# Mutating a minibinder against a CdiI immunity protein

How can a small helical protein grip a surface where charged side chains sit beside aromatic rings? Charges need partners to compensate for lost water, while rings favor close nonpolar contact. Our target, a CdiI immunity protein domain-containing protein from Sutcliffiella, posed both demands at once.

Target: MVKYEKLINYISYFDNDLVECCSWTSTSKGQFAYPDYEEVFLNFIDECNSTDLIVHDYFEVLKEIDREDYEKKIAEADLHVLKAVLTHYIRAERFSEGSWDYAFKRGIFLKILYRLKELNA

Starting binder: MDKKLEKKVKIFLKGLKKSLNNPSEKRYRRMFKTFKKVADKLELELYKAEKAEEKDEKEIKELKEAIQLLEKAFRKYKKIMYKKLLEQE

Modelled complex:
């Protein structure tokens, strides 16, 4: 049995250049844009939140790592660091709408899932 | 879970329903700010509970469930609110 199998199965979704995780909806006046995330992407977020991968002390784990280095750290992260990095990106939407779309476009979730697969093998 | 914090969660959830009855960008932004405040408070309490020398597993479970409920409720609200705001164009 493979731990995190449901999450790892999302690799094919993230590794598809034709997929967008959201569309940006503007009001008729065009002053505000809202990210309208796809259901498949939101199911991924829910799956993450239902696992032990979300760690509430992630700030402590990450405080000695420069924010610009988070992506670079994913490839060699142990599970402890990987959980913190994932939590950081999952929580980012609370601080800035569209942060998930930014992370999606940079392949951050894909990198995290590949590393999770390596560590779970 | 602290009774005061539990009340804040319930008030927020009722507020989501009321906000949908009078959809506007201003009301959406206000609900988003309130969501963030309540979520941050729940996360702080969960952090304290997980770091306590004598852990209260019931408290930890209740806080985790409240956070999940809050996130799912707000996400559902956003989907409905976006549709209502588009209908006003």
């Amino acid at each position: 049995m493979v731990k995190y199998e449901k999450l790892i199965n999302y690799i094919s979704y993230f590794d598809n250049d034709l997929v967008e995780c959201c569309s940006w909806t503007s009001t008729s006046k065009g002053q505000f844009a809202y990210p309208d995330y796809e259901e498949v992407f939101l199911n991924f977020i829910d799956e993450c939140n239902s696992t032990d991968l979300i760690v509430h002390d992630y700030f402590e784990v990450l405080k000695e790592i420069d924010r610009e280095d988070y992506e670079k750290k994913i490839a060699e992260a142990d599970l402890h660091v990987l959980k913190a990095v994932l939590t950081h990106y999952i929580r980012a939407e609370r601080f800035s709408e569209g942060s998930w779309d930014y992370a999606f476009k940079r392949g951050i979730f894909l990198k995290i899932l590949y590393r999770l697969k390596e560590l779970n093998a | 879970m602290d009774k005061k914090l539990e009340k804040k969660v319930k008030i927020f959830l009722k507020g989501l329903k009321k906000s949908l009855n009078n959809p506007s960008e201003k009301r959406y932004r206000r609900m988003f700010k309130t969501f963030k405040k309540v979520a941050d408070k729940l996360e702080l309490e969960l952090y304290k509970a997980e770091k306590a020398e004598e852990k209260d597993e019931k408290e930890i479970k209740e806080l985790k469930e409240a956070i999940q409920l809050l996130e799912k409720a707000f996400r559902k609200y956003k989907k409905i609110m976006y549709k209502k705001l588009l209908e006003q164009e």

All structures and binding outcomes here were predicted, and none was measured. Each round mutated the parent, the best binder so far.

## Round 1: p.Arg29Glu, p.Lys51Phe, p.Arg75Ile

On binder helix 2, Arg29 grazed target Phe32 and Lys51 paired with target Asp57. On helix 3, Arg75 touched target Leu42 and paired with Asp46. Predicted affinity decreased. No reliable pose emerged, perhaps because nonpolar replacements could not satisfy those aspartates.

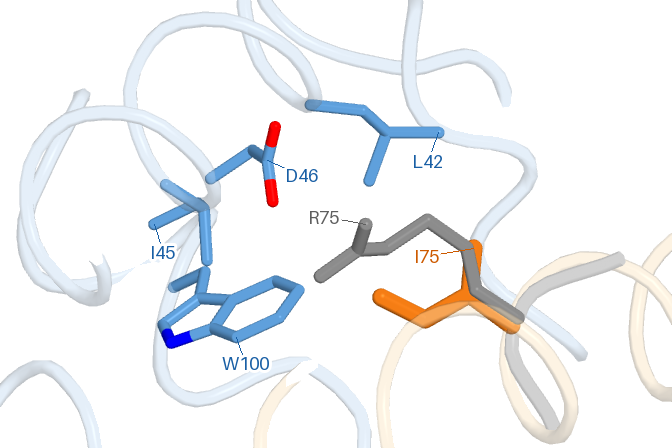
Binder p.Arg75Ile (old side chain gray, new orange) is shown with target Leu42, Ile45, Asp46 and Trp100 (blue). Each close-up shows one of several predicted models, with close polar atoms joined by dashes; only those that persist from model to model count as bonds in the text.

## Round 2: p.Arg29Tyr, p.Arg75Glu, p.Leu85Phe

Both arginines changed again, along with Leu85, which rested on target Tyr34. The set was predicted to be deleterious. Its placement was uncertain, though glutamate facing target Asp46 would plausibly be repelled.

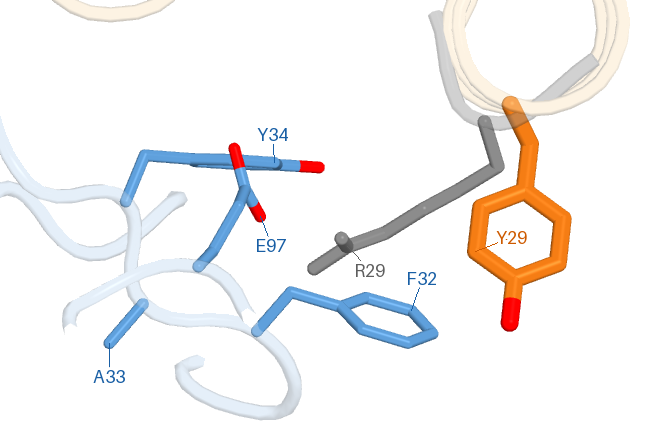
Overlaid on the parent's pose, p.Arg29Tyr appears with target Phe32, Tyr34 and Glu97.

## Round 3: p.Arg29Lys, p.Ala39Arg

Arg29 and Ala39, both on helix 2, only brushed target Phe32 and Arg94, respectively. Predicted binding was reduced. The model found no convincing arrangement; crowding arginine against arginine was one possible cause.

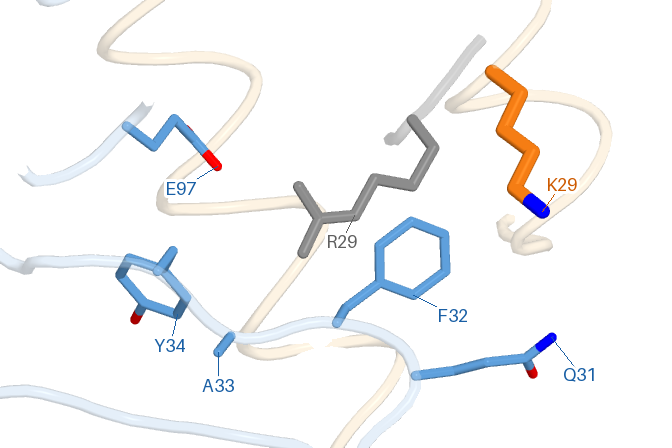
Here p.Arg29Lys appears with target Phe32, Tyr34 and Glu97.

## Round 4: p.Glu43Leu, p.Arg75His, p.Leu85Ile

Glu43, on helix 2, hydrogen-bonded to target His56 and formed salt bridges with Arg91 and Arg94. Arg75 and Leu85 met target Asp46 and Tyr34. This variant was less likely to bind, by the model. It lacked a dependable pose, possibly through losing charge pairs on both helices.

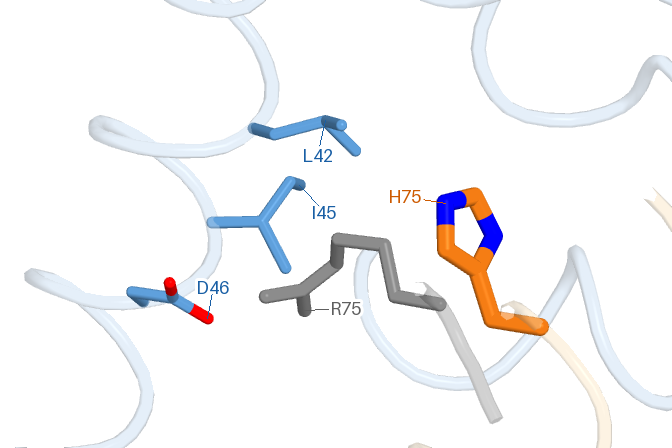
The view shows p.Arg75His with target Leu42, Ile45 and Asp46.

## Round 5: p.Ala39Leu

Ala39, just within reach of target Arg94, now changed alone. Predicted affinity fell. The complex was uncertain, but this result and round 3 suggested little room for a larger side chain.

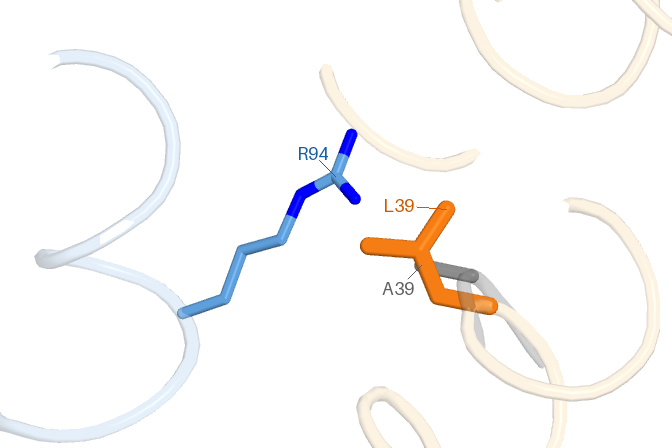
Mutation p.Ala39Leu is drawn with target Arg94.

## Round 6: p.Gln68Asn, p.Tyr82Phe

On helix 3, Gln68 skimmed target Asn49 and Ser50, while Tyr82 lay against target Tyr34 and hydrogen-bonded to Glu97. Predicted binding improved, and this became the parent.

Asn68 made no lasting contact. Phe82 nestled against target Phe32, Ala33 and Tyr34, while binder Tyr28 and Leu85 left that tyrosine. Losing the hydroxyl may have suited this aromatic patch, although neither mutation was tested alone.

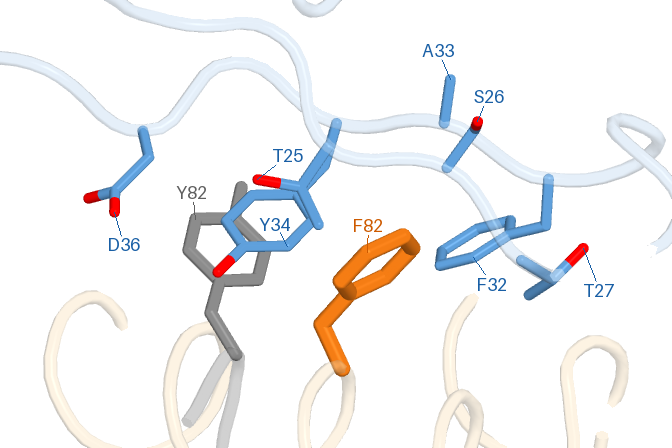
Mutation p.Tyr82Phe appears with target Phe32, Ala33 and Tyr34.

## Round 7: p.Glu43Ser, p.Lys51Pro, p.Lys78Arg

Glu43 bridged target Arg91 and Arg94, Lys51 paired with target Asp57, and Lys78, on helix 3, with target Glu97. The model predicted lower affinity.

Ser43 offered only a hydrogen bond to target Arg94, Pro51 lost contact, and Arg78 switched to target Glu93. New salt bridges from binder Arg29 and Asp40 apparently did not compensate. Proline may also have strained the helix.

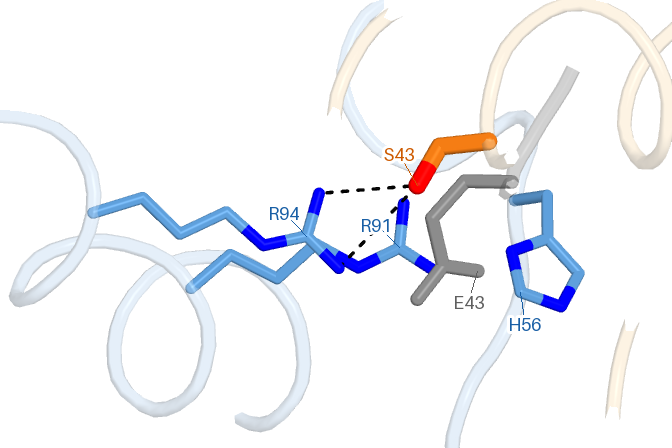
This view places p.Glu43Ser among target His56, Arg91 and Arg94.

## Round 8: p.Glu43Gln, p.Tyr47Lys

Glu43 engaged the target arginines, and Tyr47, a turn along, leaned on target Asp57. Predicted affinity dropped sharply. No pose was trustworthy; glutamine kept glutamate's shape without its charge, which may have mattered.

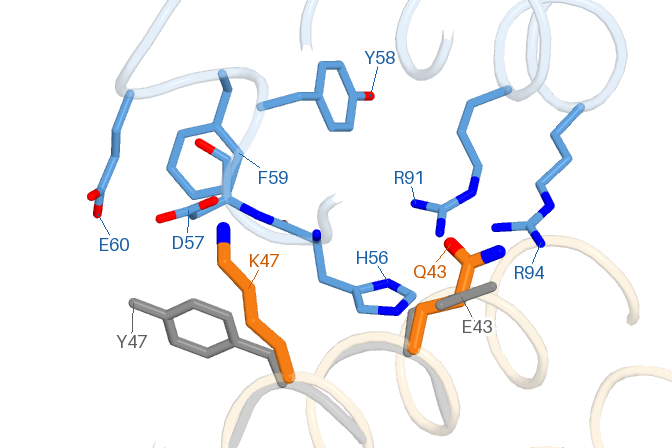
Overlaid on the parent's pose, p.Glu43Gln and p.Tyr47Lys appear with target His56, Asp57, Arg91 and Arg94.

## Round 9: p.Phe32Met, p.Glu43Tyr

Binder Phe32, on helix 2, lightly touched target Glu93, Arg94 and Glu97, while Glu43 held its salt bridges. The pair was predicted to be strongly deleterious. Docking was uncertain, and the missing carboxylate was again a suspect.

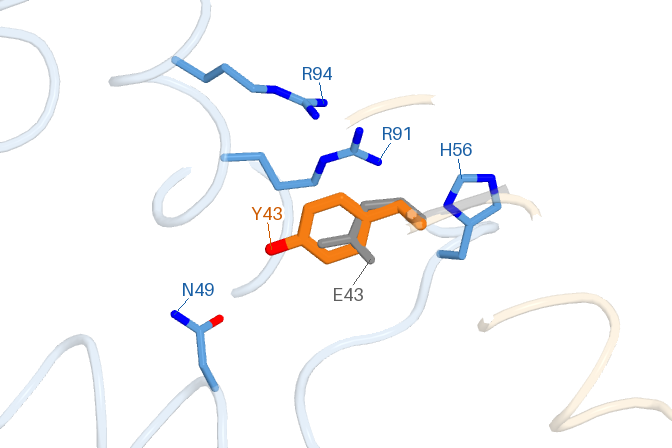
Mutation p.Glu43Tyr is shown with target His56, Arg91 and Arg94.

## Round 10: p.Tyr47Gln, p.Glu71Asp, p.Lys78Glu

Tyr47 touched target Asp57; on helix 3, Glu71 paired with target Arg94 and Lys78 with target Glu97. Predicted binding was greatly reduced. Without a credible pose, shortening one charged partner and reversing another remained only plausible explanations.

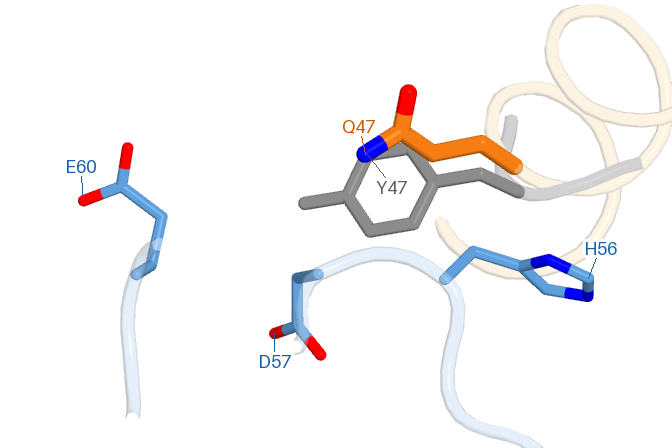
Here p.Tyr47Gln appears with target His56, Asp57 and Glu60.

## Round 11: p.Tyr47Phe, p.Phe82Tyr, p.Glu89Asp

Tyr47 met target Asp57, Phe82 occupied the aromatic patch, and Glu89, in the terminal loop, grazed target Ser28 and Lys29. By the model, binding became much less likely. No clear pose survived to explain why such conservative mutations cost so much.

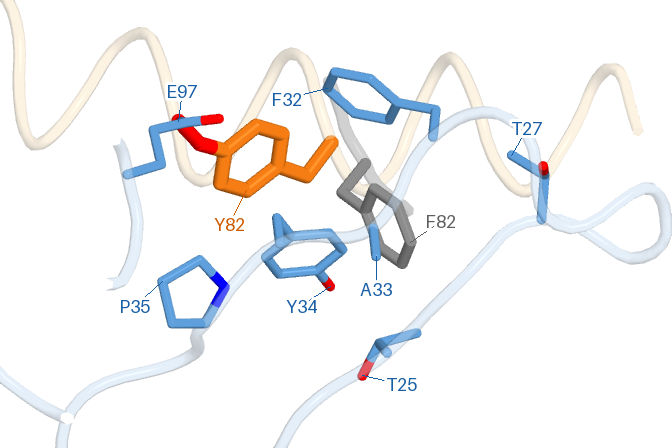
The reversion p.Phe82Tyr is drawn with target Phe32, Tyr34 and Glu97.

## Round 12: p.Lys36Leu

Lys36, on helix 2, lay against target Arg94. The mutation was predicted to be neutral, and the parent stayed. Leu36 touched target Arg94 and Phe95, while binder Ala39 lost contact. Apparently this position did not need a charge.

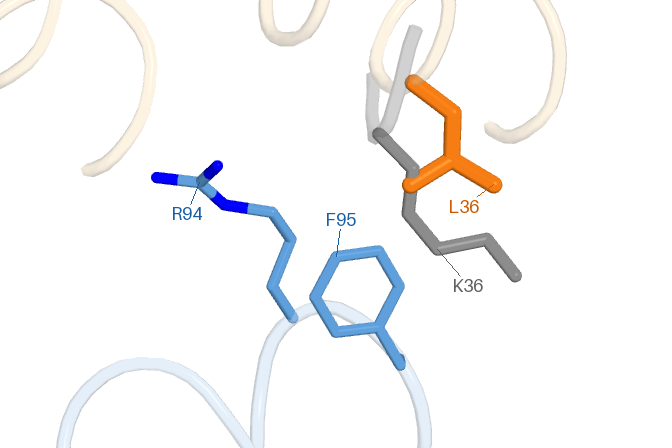
Mutation p.Lys36Leu appears with target Arg94 and Phe95.

## Round 13: p.Leu46Val

Leu46, on helix 2, rested on target His56. Predicted affinity increased greatly, making this the parent.

Val46 kept that contact, binder Tyr47 and Lys51 now reached target Glu60, and Phe82 left target Ala33. The shorter side chain may have let the helix settle more favorably. Here, a single mutation earned the credit.

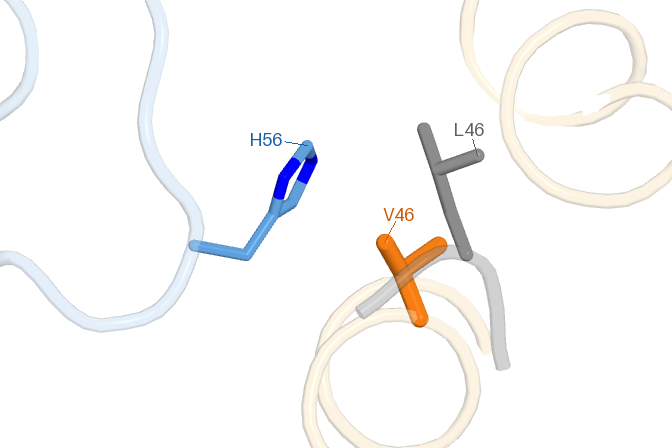
The close-up shows p.Leu46Val with target His56.

## Round 14: p.Arg29Tyr, p.Phe32Lys, p.Tyr47Ala

Arg29 touched target Phe32, binder Phe32 touched target Glu97, and Tyr47 contacted target Asp57 and hydrogen-bonded to Glu60. Predicted binding was essentially unchanged, so the parent remained.

Tyr29 kept the ring contact, Lys32 paired with target Glu97, and Ala47 barely reached target His56 and Asp57. Gains and losses may have cancelled.

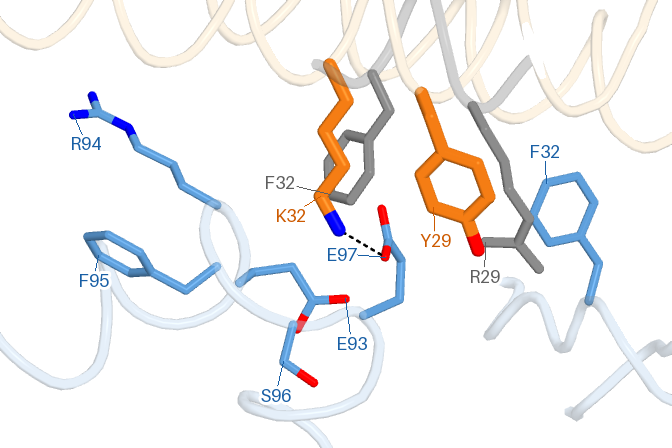
Mutations p.Phe32Lys and p.Arg29Tyr appear with target Phe32, Arg94 and Glu97.

## Round 15: p.Tyr47His

Tyr47, spanning target Asp57 and Glu60, now changed alone. A large decrease in affinity was predicted. His47 kept only the target Asp57 contact. Yet alanine had also lost target Glu60 in a neutral variant, so the contacts did not fully explain this.

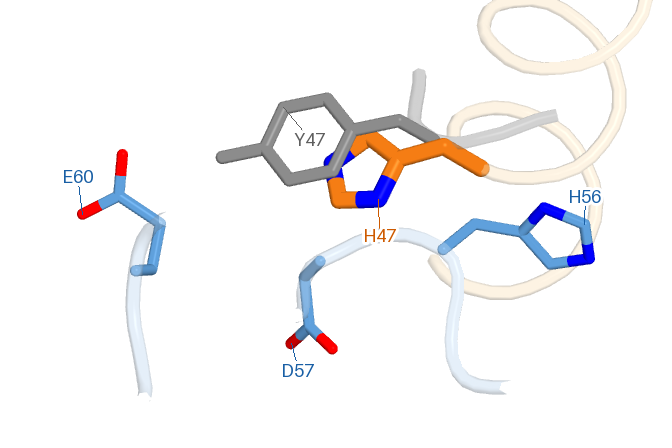
Mutation p.Tyr47His is drawn with target His56, Asp57 and Glu60.

## Round 16: p.Glu50Lys, p.Lys79Arg, p.Glu89Met

Glu50, on helix 2, brushed target His56, and Lys79, on helix 3, paired with target Asp36. Glu89 touched target Thr27 and hydrogen-bonded to Ser28's backbone and side chain. The model judged the set highly deleterious. Its pose was unresolved, though methionine would be a poor substitute in those hydrogen bonds.

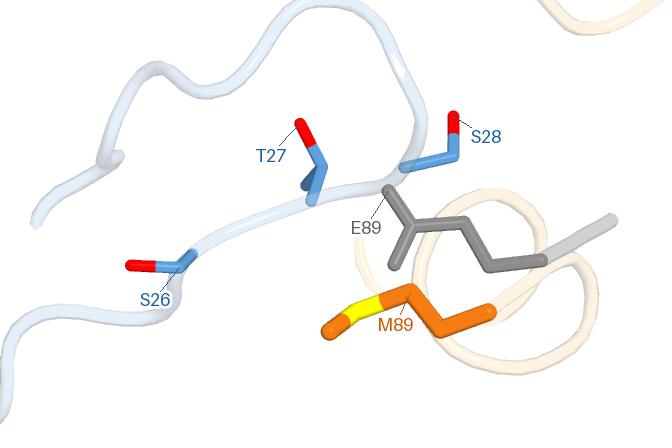
Here p.Glu89Met appears with target Ser26, Thr27 and Ser28.

## Round 17: p.Leu5Met, p.Tyr47Val, p.Lys64Ile

Leu5, on helix 1, had no stable target contact. Tyr47 spanned target Asp57 and Glu60, and Lys64, on helix 3, touched target His56. Predicted affinity rose, and this became the parent.

Met5 stayed off the interface, Val47 met target His56 and Asp57, and Ile64 rested on that histidine too. With Val46, they formed a nonpolar cluster that plausibly suited the ring, although individual contributions were not separated.

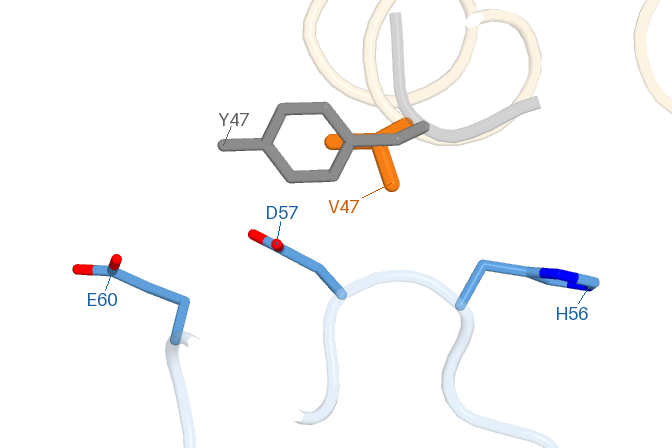
Mutation p.Tyr47Val is shown with target His56, Asp57 and Glu60.

## Round 18: p.Lys36Thr, p.Lys51His

Lys36 now touched target Phe95, while Lys51 paired with target Asp57. Predicted binding held about level, and the parent was retained.

Thr36 kept its contact and hydrogen-bonded to the backbone of target Arg94, while His51 only grazed target Asp57. The new bond may have offset the lost salt bridge.

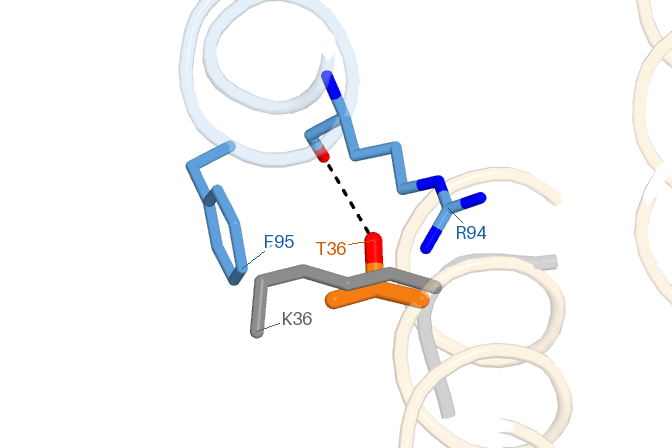
The view shows p.Lys36Thr with target Arg94 and Phe95.

## The resulting binder

The best design came from round 17 and carried p.Leu5Met, p.Leu46Val, p.Tyr47Val, p.Lys64Ile, p.Gln68Asn and p.Tyr82Phe. Its interface was confidently modelled, and its predicted binding was far better than the starting binder's.

Final binder: MDKKMEKKVKIFLKGLKKSLNNPSEKRYRRMFKTFKKVADKLELEVVKAEKAEEKDEKEIKELIEAINLLEKAFRKYKKIMFKKLLEQE

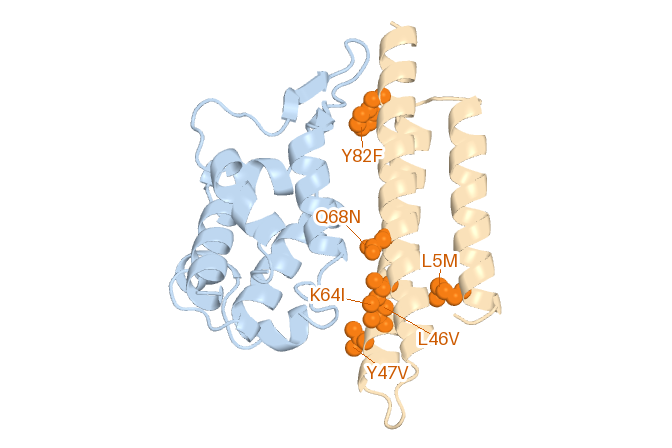
The final complex shows the target in pale blue, the binder in pale orange and mutated side chains as orange spheres.

## What this target wants

The predictions favored complementary charges along helices 2 and 3: binder Glu43 facing target Arg91 and Arg94, Glu71 facing Arg94, and Arg75, Lys78 and Lys79 facing target Asp46, Glu97 and Asp36, respectively. Every variant replacing one of these was predicted to bind less well, though always with other mutations present.

Around target His56, the model favored compact nonpolar side chains: most clearly valine at binder position 46, with Val47 and Ile64 as part of a combination. Farther along, the best design placed Phe82 against target Phe32 and Tyr34, and Glu89 in hydrogen bonds with target Ser28. Binder position 36 tolerated several chemistries.

The predictions argued against enlarging binder Ala39, placing histidine at 47, and removing or reversing the charges at 43 and 75.